# Fitting a helical minibinder to a DUF3427 domain-containing protein

How can a binder cover hydrophobic side chains while accommodating the charged groups around them? This site on a DUF3427 domain-containing protein from Bacilli sets isoleucine, leucine and tyrosine among arginines and acidic residues. The binder has 91 residues and meets it with two helices.

Target sequence: MKKNLKKSINGVPPFKLYEQYQMIDAALLSNYRKIYSSFRGTGLLRNNKEYFLFVDLHKEEYAKESINCKDEFINQSYFQWETPNSTTQTSDRGKDIILNNDRGVSLHLFVRKYREIDGKSEPYIYIGKGNTVEYLGEKPITVKLELENEVPASLYDEFVQKV

Starting binder: QLDEEDEEEFREQEELFKMYMRQFREMLRELREDIEQLKRLLRNGKGLSEEDREELEKELKSLEREYREDRHEYRYLIKRYKIFKKEWKAQ

Predicted starting complex, target first:
């Protein structure tokens, strides 16, 4: 149970690859002192040079969701992600994301397949850091992330299995 | 000097836990109120078209799912806080 939380008091500790986390873990580790519900609504938390991306692969079928948000693994080494809808390439947030390496920004990817199974909330799995290698569009920007760690085949198969 | 930094870090982190616990309690209360309001609208649905009723039922299910998720995460936060306090005292 003693995760990296205590060590994070002195800084942002490394999340452990392929371990389970909740969104509140990123808020607690980042010393984020803002309204949690706004973080929850976008799935994106920024703390200085650390961005935490929380992605649901299976989107809920609500009428007011926009069309196909294509947050998905391209393969074991690449992930496609769409920024929040307000993000432009010229904004500070947009530049941090699309030029993350040049700006010294870390993009931490957390993924879960389903938000809920049988009425039980599902945790996120830490996939590791990603670096933007391609980007397209505005509001949102579609980003291709090159993952620093290739996702293990068994875990990847679980994420991409439709049924 | 090291003890002073440790104590300040502890208090800052404890304040952060307490801040989020309060936010979760507020979010859960608001969700429960919204859910209750939707249930009343569906029970007293005078003038609702079939299409409007279906849309409200979808919204209700969405809010109930959000409530379950927030409650789960709130309980997780409390568990983490208890562990945090226990580990500090063991120092």
């Amino acid at each position: 149970m003693k995760k990296n939380l205590k060590k994070s008091i002195n800084g942002v500790p490394p999340f452990k690859l392929y371990e389970q986390y909740q969104m509140i873990d990123a808020a607690l580790l980042s010393n984020y002192r803002k309204i949690y519900s706004s973080f929850r609504g976008t799935g994106l938390l920024r703390n200085n040079k650390e961005y935490f991306l929380f992605v649901d692969l299976h989107k809920e079928e609500y009428a007011k969701e926009s069309i196909n948000c294509k947050d998905e693994f391209i393969n074991q080494s690449y992930f496609q992600w769409e920024t929040p809808n307000s993000t432009t390439q010229t904004s500070d947030r947009g530049k941090d994301i699309i030029l993350n390496n040049d700006r010294g920004v870390s993009l931490h990817l957390f993924v879960r397949k389903y938000r809920e199974i049988d009425g039980k909330s599902e945790p996120y799995i830490y996939i590791g850091k990603g670096n933007t290698v391609e980007y397209l569009g505005e509001k949102p920007i579609t980003v291709k992330l090159e993952l620093e760690n290739e996702v293990p085949a068994s875990l990847y198969d679980e994420f991409v299995q439709k049924v | 000097q090291l003890d002073e930094e440790d104590e300040e870090e502890f208090r800052e982190q404890e304040e952060l836990f307490k801040m989020y616990m309060r936010q979760f309690r507020e979010m859960l209360r608001e969700l429960r109120e919204d859910i209750e309001q939707l249930k009343r609208l569906l029970r007293n649905g005078k003038g609702l078209s079939e299409e409007d009723r279906e849309e409200l039922e979808k919204e209700l299910k969405s809010l109930e799912r959000e409530y379950r998720e927030d409650r789960h995460e709130y309980r997780y936060l409390i568990k983490r806080y208890k562990i945090f306090k226990k580990e500090w005292k063991a120092q």

All structures and outcomes here come from computational prediction, not measurement. Substitutions are always in the binder, and each mutant is built on and compared with the best design so far.

## The helix 1 edge and the middle of helix 2

Binder Glu12, on helix 1, only grazes target Arg33. Does Glu12Asp make the binder less effective? No, it is predicted to be about equally effective, and the substitution is not kept. Asp12 makes a backbone hydrogen bond with Arg33, which apparently adds little.

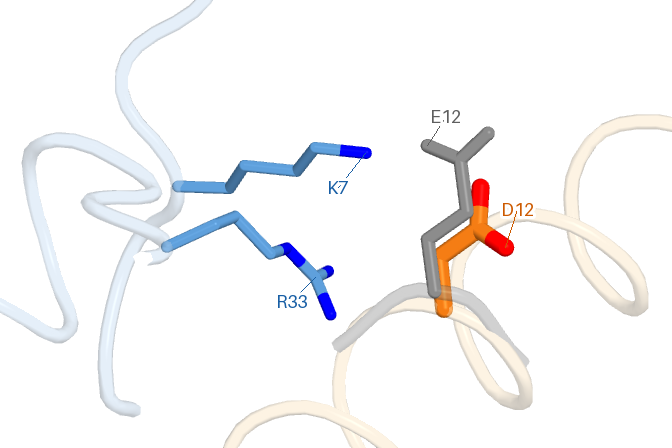
Glu12Asp near target Lys7 and Arg33, with the old side chain gray, the new one orange and target residues blue. Dashes in these pictures mark polar contacts in a single prediction; a bond that most other predictions lack is treated as absent in the text.

On helix 2, binder Glu69 forms salt bridges with target Arg112 and Arg115. What happens with Glu69Met? Predicted binding is roughly unchanged, so Glu69 stays. Methionine lies against target Arg115, Glu116 and Ser121, suggesting that packing by a long side chain can make up for the lost charge pairs.

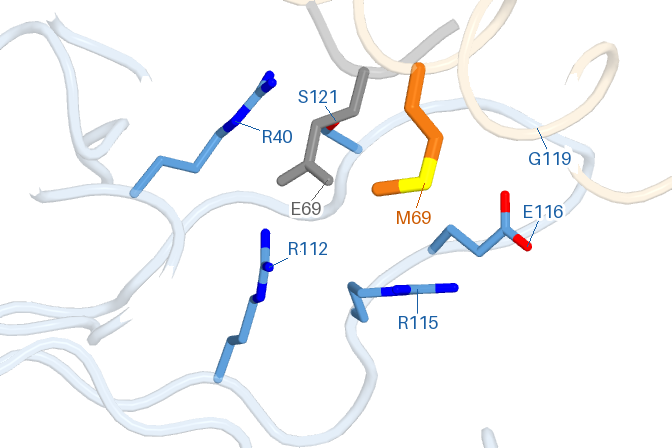
Glu69Met with target Arg40, Arg112, Arg115, Glu116, Gly119 and Ser121.

Binder Glu73 pairs with target Arg40 and hydrogen-bonds to target Tyr36 and the backbone of Met23 and Ile24. Binder Glu15 has no steady partner, and Glu87 brushes target Lys2. Is Glu15Asn/Glu73Arg/Glu87Arg less sticky? Yes, it is predicted to be less sticky and is dropped. Arg73 retains only Tyr36. A positive charge near Arg40 may be unwelcome, though its effect is not isolated.

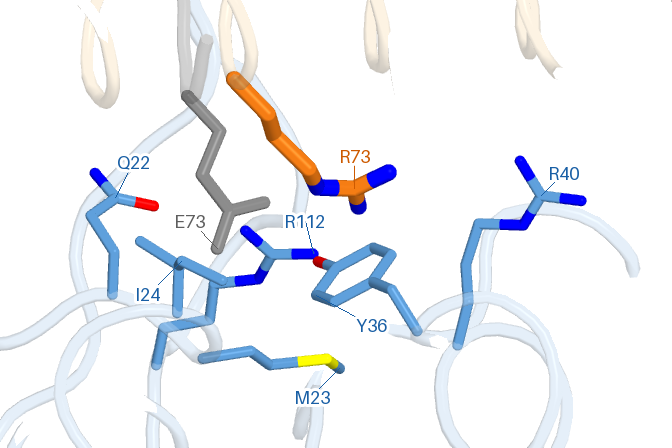
Glu73Arg with target Gln22, Met23, Ile24, Tyr36, Arg40 and Arg112.

## Around target Ile24 and Tyr36

Binder Phe24 rests on target Ile24 and Tyr36. Binder Glu66 skims target Arg40 and Arg115, as Glu87 does target Lys2. Does Phe24Val/Glu66Asp/Glu87Asn make the binder less effective? Yes, computed binding weakens, and the starting design stands. Asp66 gains a salt bridge to Arg115 and Asn87 grazes target Met1, but Val24 no longer reaches Ile24. That lost hydrophobic cover is a plausible cause.

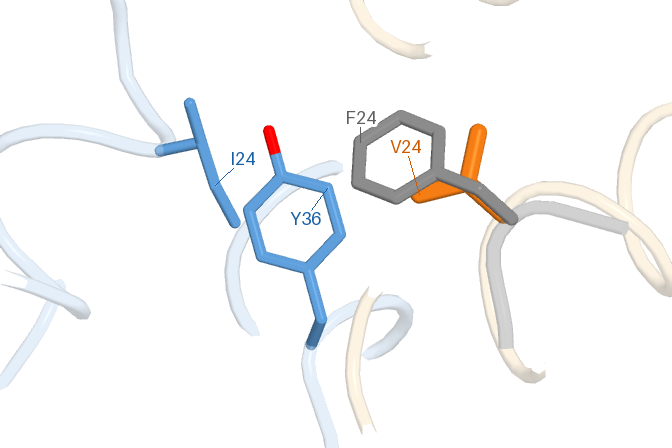
Phe24Val with target Ile24 and Tyr36.

Besides its hydrogen bonds and salt bridge, binder Glu73 presses against target Gln22, Ile24 and Tyr36. What happens to binding with Glu73Asn? It is predicted to improve, and this becomes the best design so far. Asn73 only lightly touches Gln22 and Tyr36, while binder Tyr20 gains a hydrogen bond to the target Lys34 backbone and binder Glu66 settles against target Arg40. Perhaps stripping water from a carboxylate beside Ile24 costs more than its bonds repay.

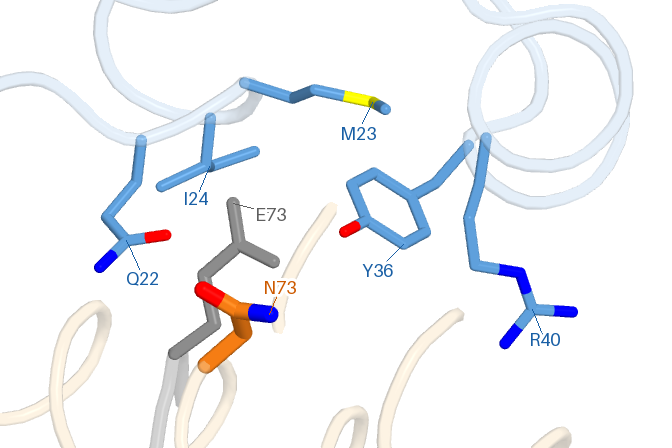
Glu73Asn with target Gln22, Met23, Ile24, Tyr36 and Arg40.

Binder Glu69 pairs with target Arg112 and Arg115, Asp70 pairs with target Arg40, and Asn73 sits lightly by target Gln22 and Tyr36. With Glu69Val/Asp70Glu/Asn73Arg, does the binder become less sticky? Yes, far less in the prediction, and the mutant is discarded. Glu70 keeps its salt bridge, but Val69 trades its own for packing on target Glu116, Gly119 and Ser121. Arg73 bonds to Ser121 close to Arg112 and Arg115, so unbalanced positive charge probably contributes.

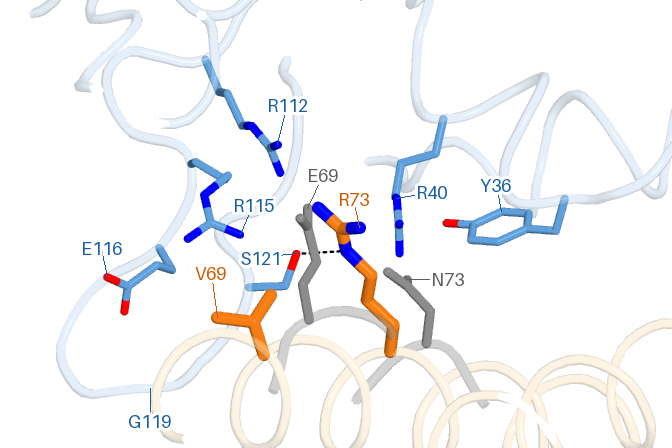
Glu69Val/Asn73Arg with target Tyr36, Arg40, Arg112, Arg115, Glu116, Gly119 and Ser121.

Binder Gln23 hydrogen-bonds to the target backbone at Lys34 and Tyr36. Binder Tyr76 covers target Gln22, Ile24 and Asp25, and Phe84 touches target Leu5. Does Gln23Pro/Tyr76Asn/Phe84Leu render the binder less effective? Yes, it is predicted to be far less effective and is not kept. No reliable bound arrangement emerges, so the new contacts are unknown. Proline may disrupt helix 1, and losing the aromatic rings could add to the damage.

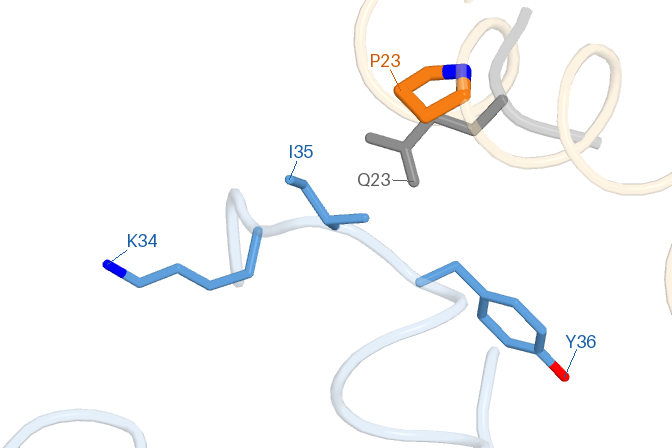
Gln23Pro, overlaid on the earlier design's pose, with target Lys34, Ile35 and Tyr36.

## The target's charged loops

Binder Leu16 nestles against target Leu28, Asn31 and Arg33. What happens if we choose Leu16Asp? Modelled binding hardly changes, and leucine stays. Asp16 forms a salt bridge with target Lys34, and binder Tyr20 picks up Leu28. These gains may offset the lost packing beside this basic loop.

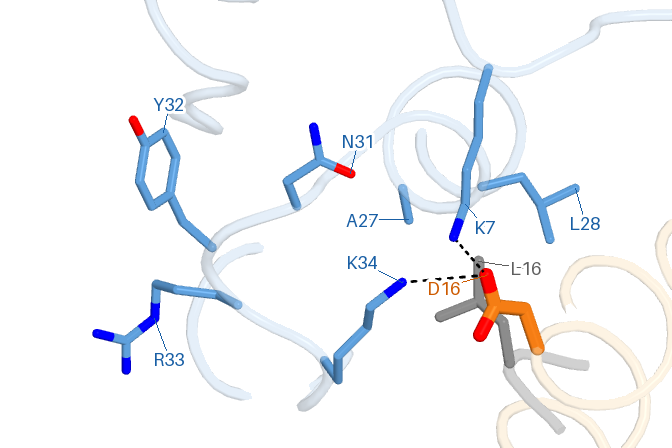
Leu16Asp with target Lys7, Ala27, Leu28, Asn31, Tyr32, Arg33 and Lys34.

Binder Glu69 reaches both Arg112 and Arg115 of the target. Does Glu69Asp leave the binder less sticky? Yes, predicted binding is weaker, so glutamate remains. Asp69 keeps Arg115 and bonds to target Ser121, but loses Arg112 and sits near the like charge of target Glu116. Since methionine is tolerated here, reach seems to matter more than charge alone.

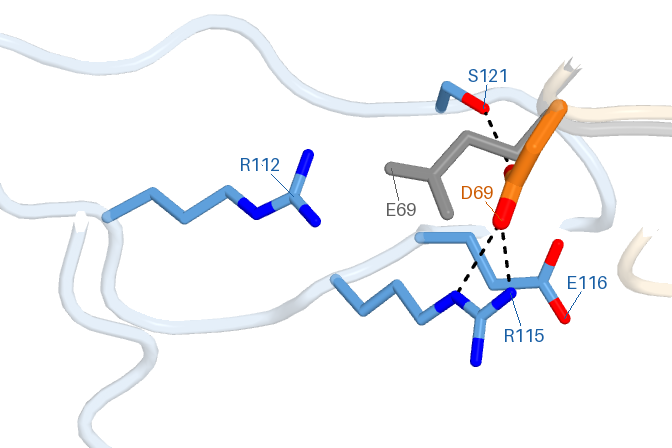
Glu69Asp with target Arg112, Arg115, Glu116 and Ser121.

Binder Arg65 pairs with target Glu60 and Glu116 while leaning on target Tyr62 and Arg115. Binder Ser62 grazes that tyrosine, and Glu12 has a backbone hydrogen bond with target Arg33. Does Glu12Asp/Ser62Ala/Arg65Ser make the binder less effective? No, it is predicted to be more effective, and all three substitutions carry forward.

Ser65 hydrogen-bonds to Glu116, Ala62 brushes Tyr62 and Arg115, and Asp12 keeps the backbone bond. Removing a bulky cation beside Arg115 may help. Glu12Asp alone makes little difference in the starting design, which points toward the helix 2 substitutions without separating them.

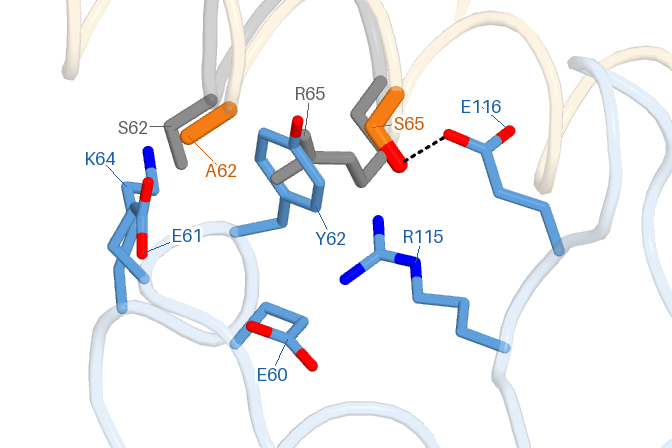
Arg65Ser/Ser62Ala with target Glu60, Glu61, Tyr62, Lys64, Arg115 and Glu116.

Binder Glu69 now pairs with target Arg112 and bonds to target Ser121. Binder Asn73 skims target Gln22 and Tyr36, while Asp6 has no steady contact. Is Asp6Glu/Glu69Asn/Asn73Asp less sticky? Yes, it is computed to be far less sticky and is set aside. Glu6 remains unengaged, Asn69 keeps Ser121 but loses Arg112, and Asp73 has the same faint contacts as asparagine. Shortening position 69 and placing an unpaired charge at 73 could both be costly.

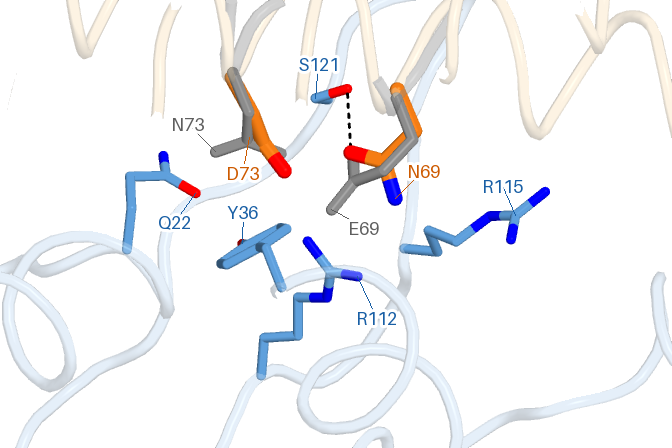
Glu69Asn/Asn73Asp with target Gln22, Tyr36, Arg112, Arg115 and Ser121.

## Helix 1 along the hydrophobic patch

Binder Met19 lies along target Arg33. What happens to binding with Met19Ile? It is predicted to weaken, so methionine stays. Ile19 scarcely reaches Arg33, and binder Gln13 and Tyr20 lose hydrogen bonds to the target backbone at Leu28 and Lys34. A long, flexible side chain probably follows the arginine better than a branched one.

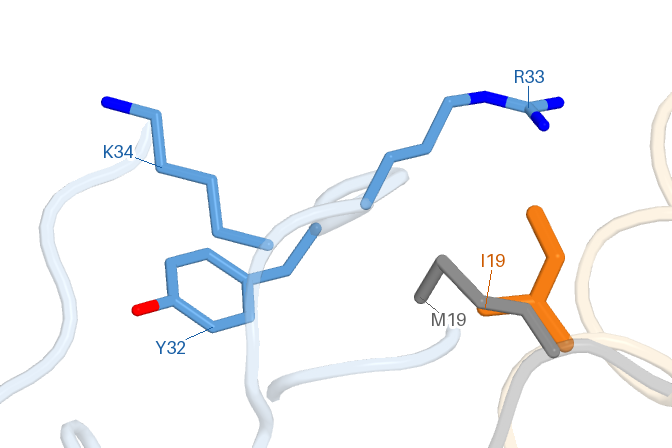
Met19Ile with target Tyr32, Arg33 and Lys34.

Binder Tyr20 contacts target Ile24, Ala27, Tyr36 and Phe39, and hydrogen-bonds to the target backbone at Tyr32 and Lys34. Does Tyr20Met make the binder less effective? No, it is about equally effective in the model, and is not adopted. Met20 sits on target Ala27 and Leu28, while binder Phe24 and Asn73 take up Ile24. The tyrosine's hydrogen bonds appear dispensable when the patch stays covered.

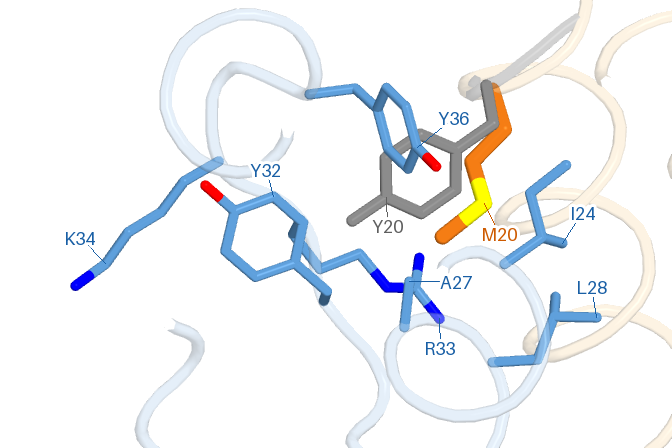
Tyr20Met with target Ile24, Ala27, Leu28, Tyr32, Arg33, Lys34 and Tyr36.

With Tyr20 still on that patch, binder Glu66 pairs with target Arg40, and Tyr76 covers target Gln22, Ile24 and Asp25, hydrogen-bonding to the last. What happens with Tyr20Phe/Glu66Gln/Tyr76His? Predicted binding improves, making this the best design so far.

Phe20 spans target Ile24, Ala27, Leu28, Tyr32 and Tyr36. Gln66 touches Arg40 without a salt bridge, His76 preserves the tyrosine's contacts, and binder Asp12 pairs with target Arg33. A ring with no hydroxyl to bury may suit the patch, but no single substitution can be credited.

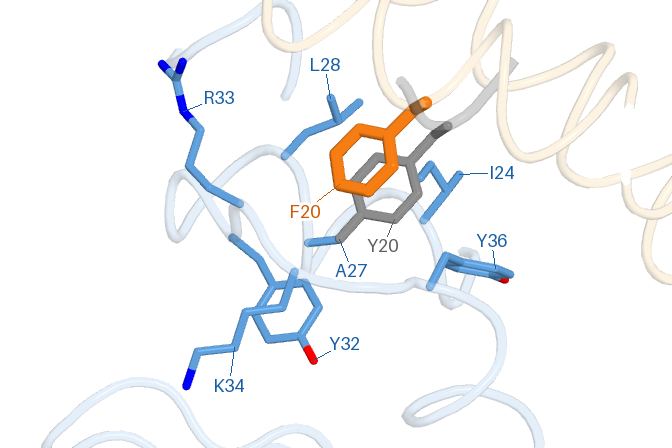
Tyr20Phe with target Ile24, Ala27, Leu28, Tyr32, Arg33, Lys34 and Tyr36.

## The target's flanking arginines

Binder Leu16 touches target Leu28 and Arg33, Asp70 pairs with target Arg40, and Phe84 now lacks a steady partner. With Leu16Arg/Asp70Asn/Phe84Arg, does the binder become less sticky? Yes, predicted binding is far weaker, and the mutant is dropped. The binder cannot be placed with confidence, so contacts offer no explanation. Adding positive charge and removing an acid opposite these arginines may be responsible.

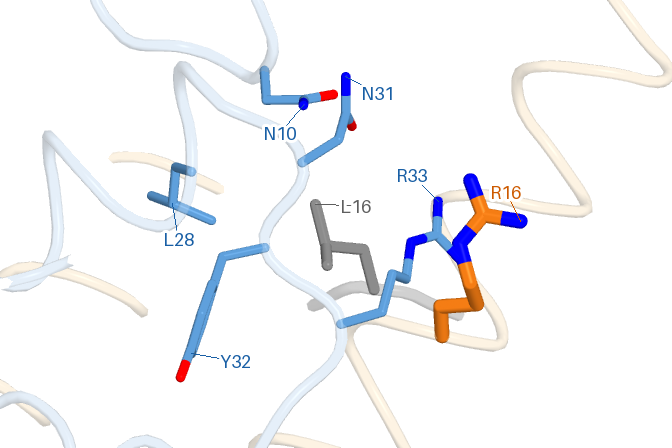
Leu16Arg, overlaid on the earlier design's pose, with target Asn10, Leu28, Asn31, Tyr32 and Arg33.

Binder Glu30 and Leu31 on helix 1, and Glu64 on helix 2, make no lasting target contact. Does Glu30Asp/Leu31Asp/Glu64Gln render the binder less effective? No, it is expected to bind about as well, and nothing is carried forward. Only Asp31 finds a partner, target Arg40. That arginine already pairs with binder Asp70, so another salt bridge may offer little.

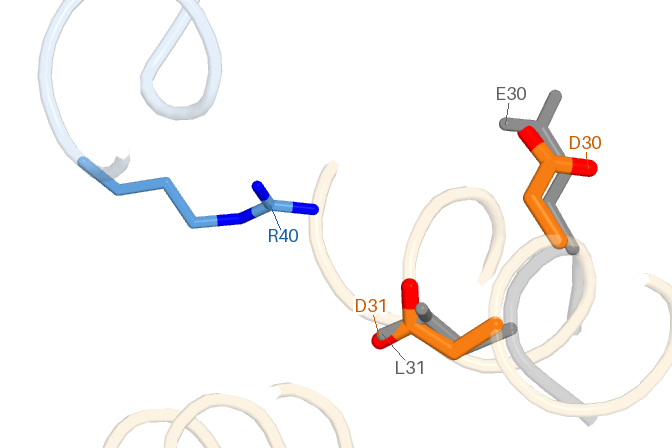
Leu31Asp/Glu30Asp with target Arg40.

Binder Phe17 rests on target Leu28, Arg68 pairs with target Glu116, and Glu69 engages target Arg112, Arg115 and Ser121. What happens with Phe17Tyr/Arg68Leu/Glu69Val? Computed binding gets weaker, and the mutant is not kept. Tyr17 retains Leu28 and bonds to the target Asn10 backbone, while Leu68 touches target Gly119 and Val69 touches Glu116. These contacts probably fail to replace the lost salt bridges, though the individual effects are unresolved.

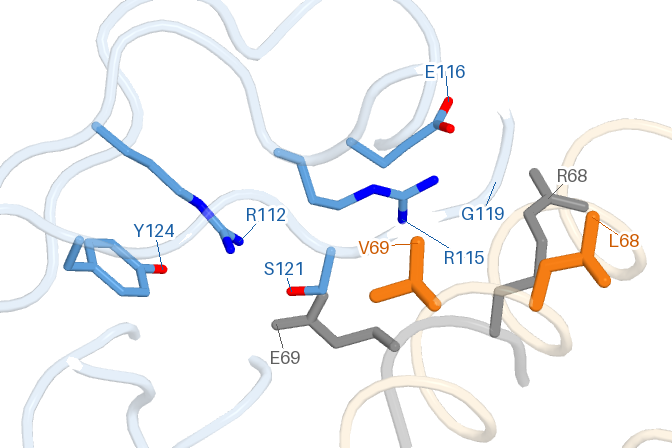
Glu69Val/Arg68Leu with target Arg112, Arg115, Glu116, Gly119, Ser121 and Tyr124.

## The whole interface

The best design overall carries Glu12Asp/Tyr20Phe/Ser62Ala/Arg65Ser/Glu66Gln/Glu73Asn/Tyr76His. It is predicted to bind far better than the starting design, with a confidently modelled interface.

Final binder: QLDEEDEEEFRDQEELFKMFMRQFREMLRELREDIEQLKRLLRNGKGLSEEDREELEKELKALESQYREDRHNYRHLIKRYKIFKKEWKAQ

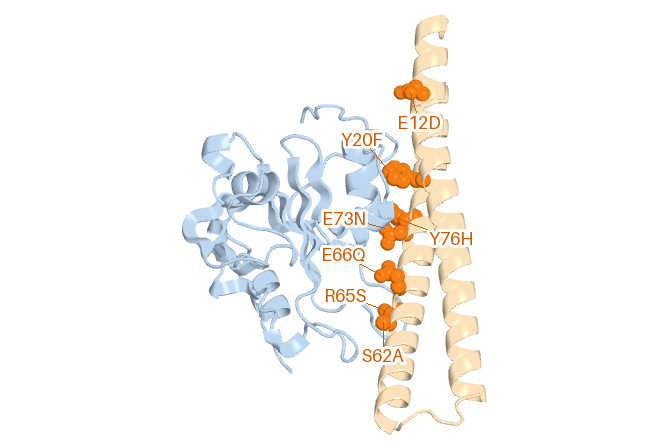
The final complex, with the target pale blue, the binder pale orange and side chains that differ from the start as orange spheres.

On helix 1, the predictions favor broad hydrophobic cover of target Ile24, Ala27, Leu28 and Tyr36, supplied by binder Phe17, Phe20, Phe24 and Met27, with help from Leu77 on helix 2. Binder position 20 also tolerates methionine, and position 16 accepts aspartate in place of leucine. Flexible Met19 is preferred to isoleucine against target Arg33, while binder Gln23 hydrogen-bonds to the target backbone.

On helix 2, they favor neutral asparagine at 73, the only gain traced to a single substitution. In the final model it hydrogen-bonds to target Tyr36 and the Ile24 backbone. Position 69 does best with a long side chain, glutamate or methionine. Binder Arg68, Asp70 and Arg80 pair with target Glu116, Arg40 and Asp25, respectively. Small residues at binder positions 62 and 65, glutamine at 66 and histidine at 76 are supported only in combination.

The predictions disfavor shortening binder position 69. Combined mutants also caution against charge at 73, a small residue at 24, proline within helix 1 and extra positive charge facing the target's arginines.